# Mutating a minibinder against an acetolactate synthase regulatory subunit

The target is the acetolactate synthase 2 regulatory subunit from Plesiomonas.

Target sequence: MSHTPTSHSAMHTLVVDARFCPEVAERVLRVTRHRGFQVWAMNMVLADAADRVNIELTVCSERPVEQLSAQLGKLIDVASVCLRAVQSDSNGMLAAPHPMIRA

Starting binder sequence: SAEYRLTYNQRPGARARAEGGEAIRRLRRARSPRRRQRAINAFGRASEALRQRDFDRFLRLLRRFLRALLRALQ

Predicted complex (target, then binder):
């Protein structure tokens, strides 16, 4: 239960480790949005051999993030999904993917 | 390191954008100029869809960019 009496939305970071194919990021993002999670940021790191990909998602929703993690873990190319600690837009805890601001 | 990094931002109030970073730099090593240009063009189209917040189109174009990227890096 949220301790905040206002919005119940929270930000979460999921780290998805997957076999790379061109479709895997699309599938991850579509499932994420279909389950009611807003994607605030994605950082995708493709291995040198282009056979593995690490996808870090920063998402916001009122729904339990564990449900999203379970759903993403069922995708054919996904090897693992890890949840990082819940964050409230804090910069000091981790190297979460914060997108650069461009004019 | 020599990893591909794609970043996009959908925060309220921020500009939506994509950065190709290392992935775009590695296209300079592509052996086929045609495949290199196709991947560059596909990245541009995906980036435009994201800037317009057309996320369904962005998702389709992201897949096409990643396919073109993979082919260019062979």
């Amino acid at each position: 239960m949220s301790h905040t009496p206002t919005s119940h939305s929270a930000m979460h970071t999921l780290v998805v480790d997957a076999r790379f194919c061109p479709e895997v990021a699309e599938r991850v993002l579509r499932v994420t949005r279909h389950r009611g999670f807003q994607v605030w940021a994605m950082n995708m790191v493709l291995a040198d051999a282009a056979d593995r990909v690490n996808i870090e998602l920063t998402v916001c929703s009122e729904r339990p993030v564990e449900q999203l993690s379970a759903q993403l873990g069922k995708l054919i190319d996904v090897a693992s999904v890890c949840l990082r600690a819940v964050q409230s837009d804090s910069n000091g805890m981790l190297a979460a993917p914060h997108p650069m601001i461009r004019a | 390191s020599a990893e591909y990094r794609l970043t996009y931002n959908q925060r309220p109030g921020a500009r939506a954008r994509a950065e190709g970073g290392e992935a775009i730099r590695r296209l300079r090593r592509a052996r086929s100029p045609r495949r290199r240009q196709r991947a560059i063009n596909a990245f541009g189209r995906a980036s435009e869809a994201l800037r317009q917040r057309d996320f369904d189109r962005f998702l389709r174009l992201l897949r096409r960019f990643l396919r073109a990227l993979l082919r260019a890096l062979q």

Every structure and outcome here is a computed view of the interface, not a laboratory measurement.

1. The binder mutation Glu19Asp leaves predicted binding about the same. Glu19, on the second strand, has no steady contact with the target, and the shorter aspartate, which keeps the negative charge, only grazes target Arg102. The starting design remains the current lead.

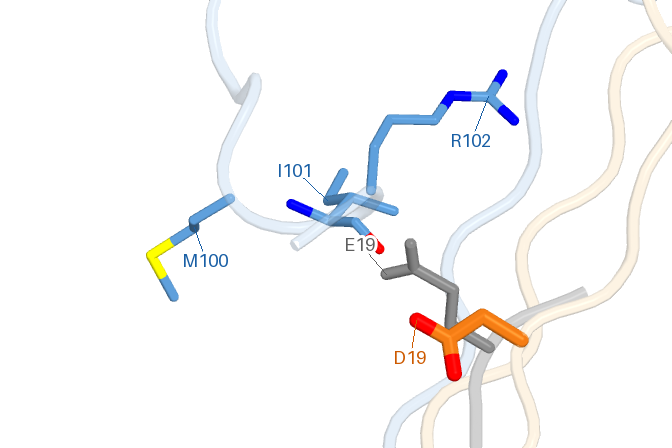
Binder Glu19Asp with target Met100, Ile101 and Arg102, showing the old side chain in gray, the new one in orange and the target's residues in blue. Only one of the repeated predictions is pictured each time, with dashes for its possible hydrogen bonds; the discussion ignores those that don't recur across predictions.

2. Glu19Thr is predicted to bind about as tightly as the current lead. Threonine removes the charge and generally suits a strand, but it finds no lasting partner on the target either. This position seems to contribute little, and the mutation is not kept.

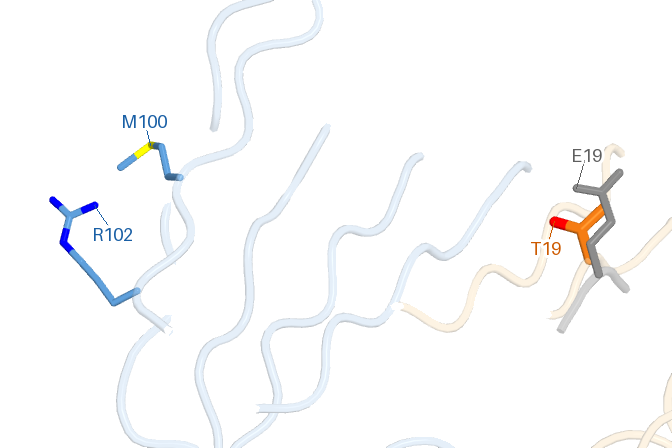
Binder Glu19Thr with target Met100 and Arg102.

3. Arg15Ile/Arg17Ala/Leu70Ala is predicted to bind more weakly and is dropped. Binder positions 15, in a loop, and 17, on the second strand, make no steady target contact before or after. On the third helix, Leu70 rests against target Phe20 and Pro22, whereas alanine reaches only Phe20. Reduced coverage of this nonpolar patch is the likeliest cause, although the three mutations are not separated.

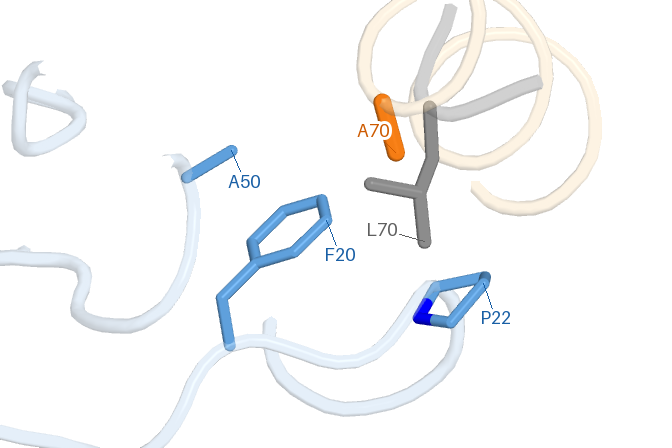
Binder Leu70Ala with target Phe20, Pro22 and Ala50.

4. Arg5Ser/Tyr8Phe/Asp56Glu makes little difference to predicted binding. On the binder's first strand, position 5 trades packing against target Asn43 for a hydrogen bond to it. Position 8 moves from target Val39 to Met42, where it packs and forms a hydrogen bond between backbones. On the third helix, Glu56 preserves the salt bridge to target Arg30. The exchanges appear roughly even, and none is kept.

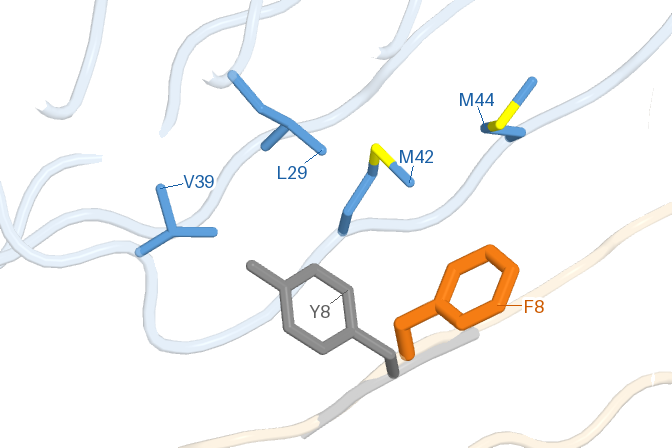
Binder Tyr8Phe with target Leu29, Val39, Met42 and Met44.

5. Leu62Trp is predicted to bind far more weakly. Leu62, on the binder's third helix, lightly brushes target Ala25, Leu29 and Met42. Tryptophan makes only glancing contact with target Ala25 and Met44, and the whole binder shifts. The large ring probably cannot fit the original arrangement, and new contacts elsewhere do not appear to compensate. Leucine stays.

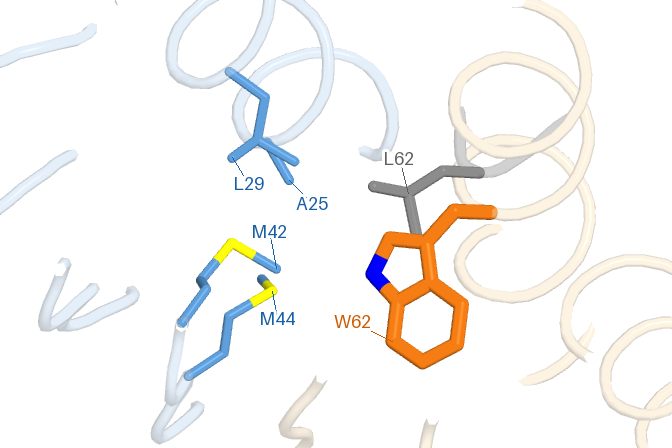
Binder Leu62Trp with target Ala25, Leu29, Met42 and Met44.

6. With Arg11His/Phe58Ile/Arg67Met, the design is predicted to bind more weakly. In the binder's loop, His11 still lies against target Trp40. On the third helix, Ile58 loses a faint contact with target Leu29, and Met67 retains target Pro22 but cannot form the salt bridge to Glu23. The binder also moves, and its Asp56 parts from target Arg30. No single mutation can be blamed, and all are discarded.

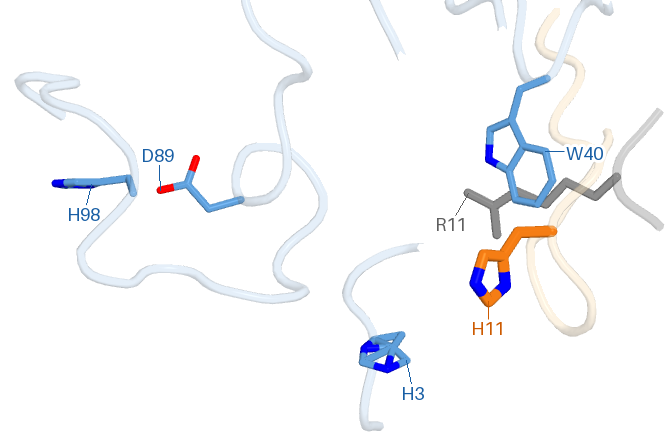
Binder Arg11His with target His3, Trp40, Asp89 and His98.

7. Arg63Met is predicted to bind far more weakly than the current lead. From the binder's third helix, Arg63 lies along target Pro22 and Glu23 and forms a salt bridge with Glu26. Methionine gives up these contacts and settles against target Ala25. This acidic stretch of the target apparently favors a long side chain with a positive tip, so arginine is retained.

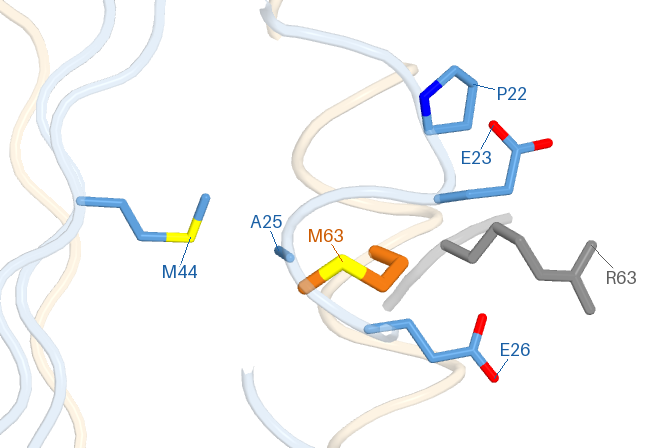
Binder Arg63Met with target Pro22, Glu23, Ala25, Glu26 and Met44.

8. Glu3Thr/Gln10Phe/Arg51Tyr is predicted to bind more tightly and becomes the current lead. In the binder's loop, Gln10 only skims the target, but Phe10 packs against target Val39, Trp40 and Ala41. The backbones of binder residues 10 and 11 now both hydrogen-bond to that of Trp40. Position 3, on the first strand, keeps its contact with target Val45, and position 51, on the second helix, still has no steady partner. A hydrophobic residue seating the loop on the target strand is the most plausible explanation, though Phe10 is not tested alone.

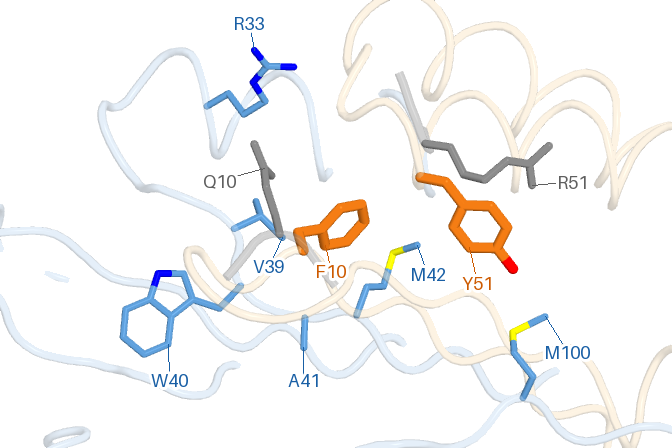
Binder Gln10Phe/Arg51Tyr with target Arg33, Val39, Trp40, Ala41, Met42 and Met100.

9. Phe10Val/Pro12Leu/Arg67Met is predicted to bind far more weakly and is set aside. Binder Val10 makes backbone hydrogen bonds to target Trp40 and Ala41, but its packing shrinks to Trp40. Binder Pro12 sits against target Gln38 and Trp40, whereas leucine hardly reaches Trp40. Met67 again lacks the salt bridge to target Glu23. Thinner packing and the loss of proline's rigidity may together loosen the loop.

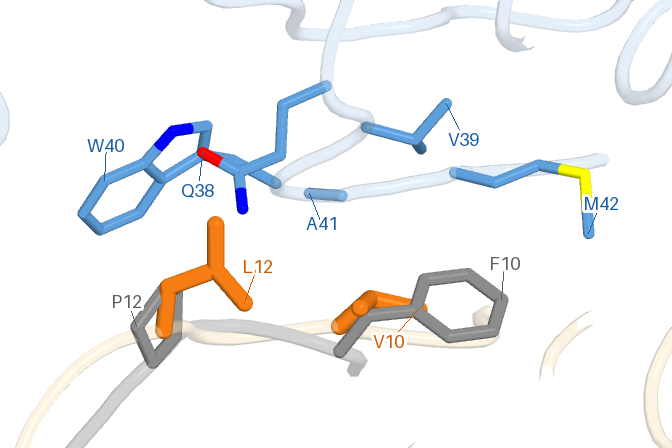
Binder Phe10Val/Pro12Leu with the target strand from Gln38 to Met42.

10. Tyr8Phe/Glu19Val/Tyr51Asn leaves predicted binding essentially unchanged, and the current lead stands. Binder Tyr8 by now packs against target Met42 and hydrogen-bonds to its backbone. Phenylalanine does the same, suggesting that the hydroxyl is dispensable. Binder positions 19 and 51 have no steady target contact in either design.

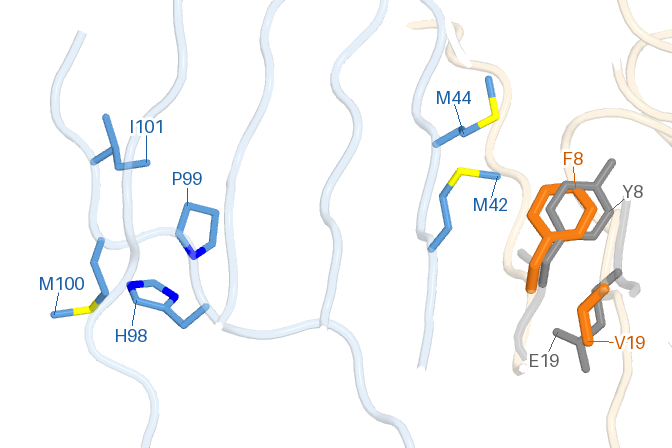
Binder Tyr8Phe/Glu19Val with target Met42, Met44 and His98 to Ile101.

11. Leu69Tyr is predicted to bind more tightly and is carried forward. Both side chains reach from the binder's third helix to target Leu46, but the broad aromatic ring may cover it better. Contacts also appear elsewhere: binder Ala2 packs against target Asp48, binder Tyr4 hydrogen-bonds to the same residue, and binder Leu70 meets target Cys21. The gain belongs to this one mutation, though it may act partly by settling other parts of the interface.

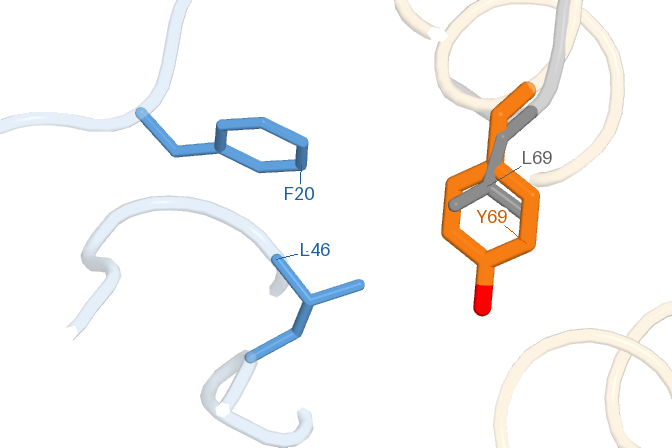
Binder Leu69Tyr with target Phe20 and Leu46.

12. For Phe55Arg/Leu59Phe/Leu66Ile, all on the third helix, predicted binding is about level with the current lead. Arg55 still touches target Arg33 but brings like charges together. Phe59 covers target Glu26, Leu29 and Arg30 as leucine does, while Ile66 keeps target Phe20 and Pro22 and loses Met44. Gains elsewhere, including a restored salt bridge from binder Asp56 to target Arg30, may offset the costs. The mutant is not adopted.

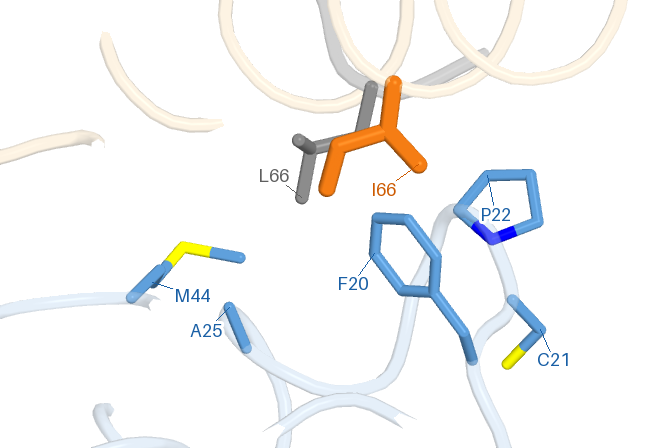
Binder Leu66Ile with target Phe20, Cys21, Pro22, Ala25 and Met44.

13. Thr3Arg/Tyr8Phe/Gly21Ser produces no clear change in predicted binding and is not kept. Binder Arg3 lies against target Val45, as threonine and glutamate do, so this contact seems indifferent to charge. Phe8 reproduces tyrosine's interactions with target Met42, and binder loop position 21 finds no steady partner as either glycine or serine.

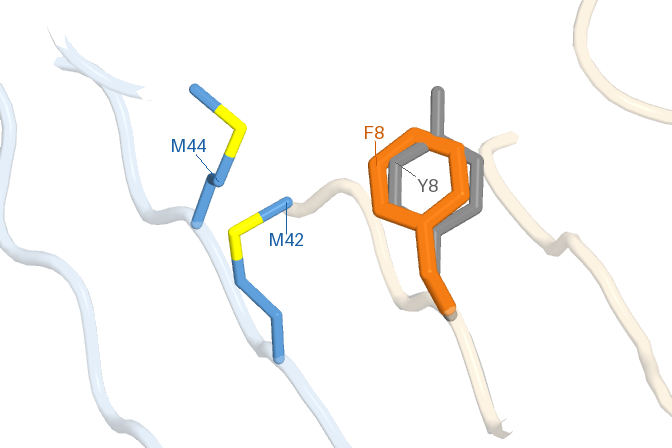
Binder Tyr8Phe with target Met42 and Met44.

14. Arg5Val is predicted to bind about as tightly as the current lead, which stays in place. Binder Arg5 now forms a salt bridge with target Glu56, whereas valine merely brushes target Asn43, Met44 and Val45. The bridge appears to add little, as often happens when charged groups can interact equally well with water.

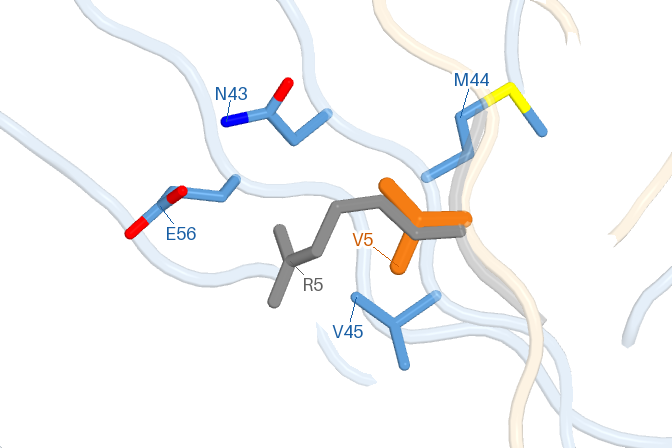
Binder Arg5Val with target Asn43, Met44, Val45 and Glu56.

15. Tyr8Phe/Phe10Ile/Glu19Thr is predicted to bind more tightly and takes over as the current lead. Binder Phe8 keeps target Met42 and adds Met44, a nonpolar pair well suited to its ring. Ile10 preserves the packing against target Val39 and Trp40 and the backbone bond to Trp40, while Thr19 has no steady contact. Tyr8Phe and Glu19Thr have each appeared in mutants with no predicted gain, which points to isoleucine or to the combination. The contacts do not settle which.

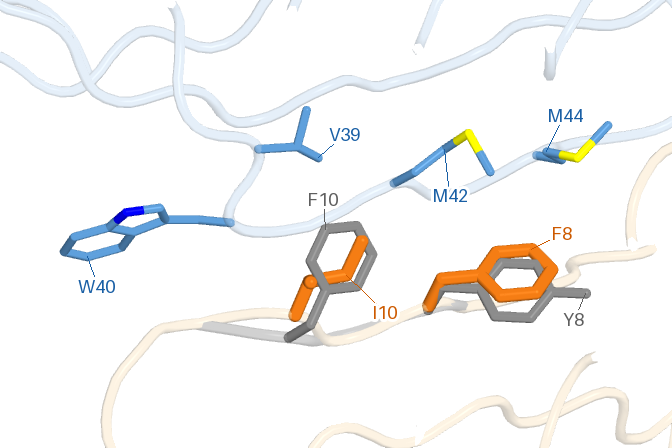
Binder Tyr8Phe/Phe10Ile with target Val39, Trp40, Met42 and Met44.

16. With Ala2Lys/Arg11Tyr/Arg67Ala, predicted binding holds steady. Binder Lys2 and Tyr11 preserve the backbone hydrogen bonds to target Asp48 and Trp40, respectively. Tyr11 also picks up target Gln38 as binder Pro12 lets go of it. Ala67 still touches target Pro22 but has no salt bridge to Glu23, so losing that bridge is unlikely by itself to explain mutants 6 and 9. The current lead is unchanged.

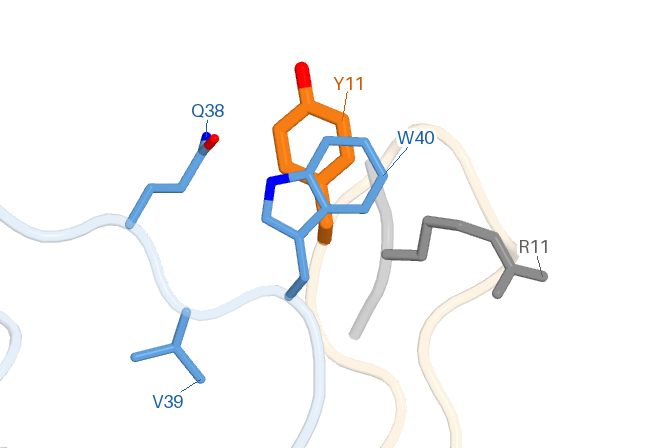
Binder Arg11Tyr with target Gln38, Val39 and Trp40.

17. Arg5Pro has little effect on predicted binding and is not carried forward. Like valine, proline gives up the salt bridge to target Glu56 and only skims target Asn43, Met44 and Val45. Proline lacks a backbone NH and often disrupts strands. It may be tolerated here because the backbone bonds to the target come from its neighbors, binder Tyr4 and Leu6.

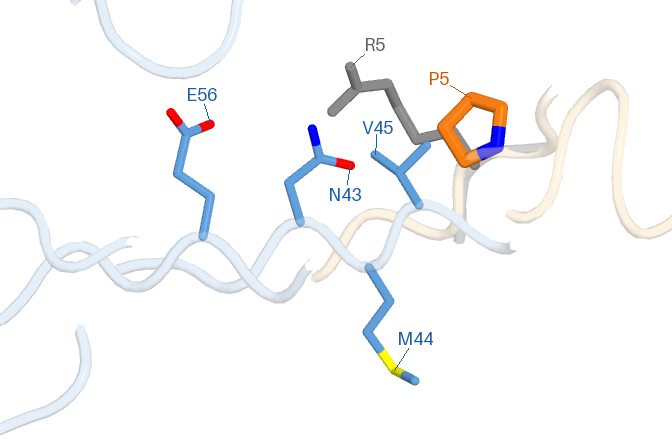
Binder Arg5Pro with target Asn43, Met44, Val45 and Glu56.

18. Tyr4Trp/Phe55Tyr/Leu66Ile is predicted to bind far more weakly and is rejected. On the binder's first strand, Tyr4 pairs with the backbone of target Leu46 and both touches and hydrogen-bonds to Asp48. Trp4 pairs with target Met44 instead, and binder Ala2 loses its backbone bond to Asp48. On the third helix, Tyr55 loses target Leu29 and Ile66 loses target Met44. Since mutant 12 tolerates Leu66Ile, altered strand pairing around the bulkier tryptophan is the leading suspect, although the helix mutations may contribute.

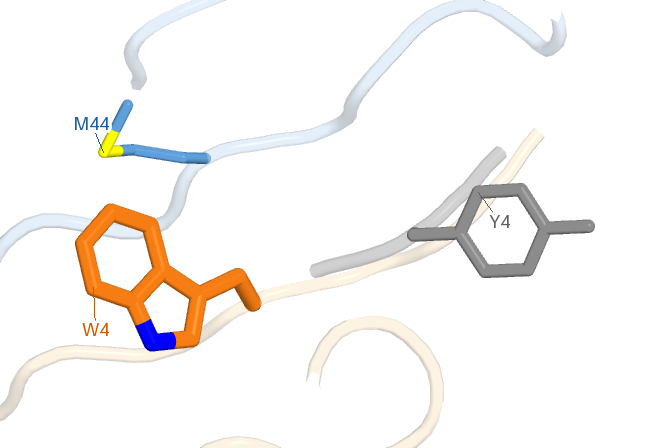
Binder Tyr4Trp with target Met44, the old binder overlaid on the new pose.

The best design overall is mutant 15, which is predicted to bind far more tightly than the starting design and has a confidently modelled interface. Relative to the start, it carries Glu3Thr/Tyr8Phe/Gln10Ile/Glu19Thr/Arg51Tyr/Leu69Tyr.

Final binder sequence: SATYRLTFNIRPGARARATGGEAIRRLRRARSPRRRQRAINAFGRASEALYQRDFDRFLRLLRRFLRAYLRALQ

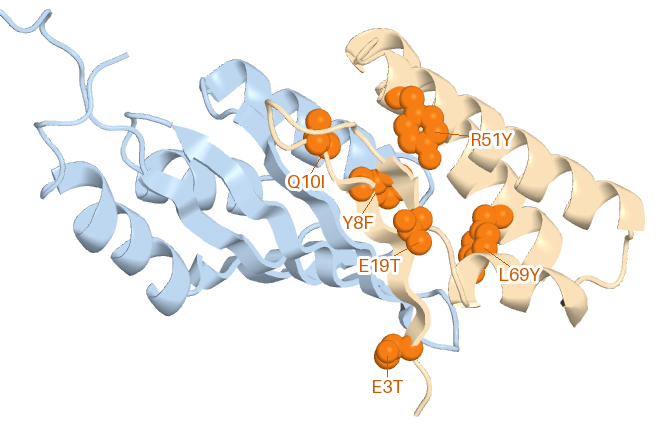
The whole final complex, with the target in pale blue, the binder in pale orange and the side chains that differ from the start as orange spheres.

Against this target, the predictions favor a binder whose first strand and flanking loops pair with the target backbone from Trp40 to Asp48, through binder positions 2, 4, 6, 8, 10 and 11. The favored side chains are tyrosine at 4 for target Asp48, an aromatic ring at 8 for target Met42 and Met44, a sizeable hydrophobic residue such as isoleucine or phenylalanine at 10 for target Val39 and Trp40, and probably proline at 12. Binder Arg26 adds a salt bridge to target Asp48, though its importance is untested.

On the binder's third helix, the predictions favor arginine at 63 facing target Glu26 and tyrosine at 69 against target Leu46, each supported by a single-mutation comparison. Leucines at 66 and 70 cover the patch around target Phe20 and Pro22, and a hydrophobic residue at 59 lies across the target helix at Leu29.

The clearest changes to avoid are tryptophan at binder position 62 and methionine at 63. Combined mutants also argue, less directly, against tryptophan at 4, alanine at 70, and valine at 10 together with leucine at 12. Binder positions 3, 5, 19 and 51 accept varied residues, and the salt bridges from positions 5, 56 and 67 appear dispensable, so the predictions favor preserving the strand pairing, the nonpolar packing and Arg63 ahead of those other charge pairs.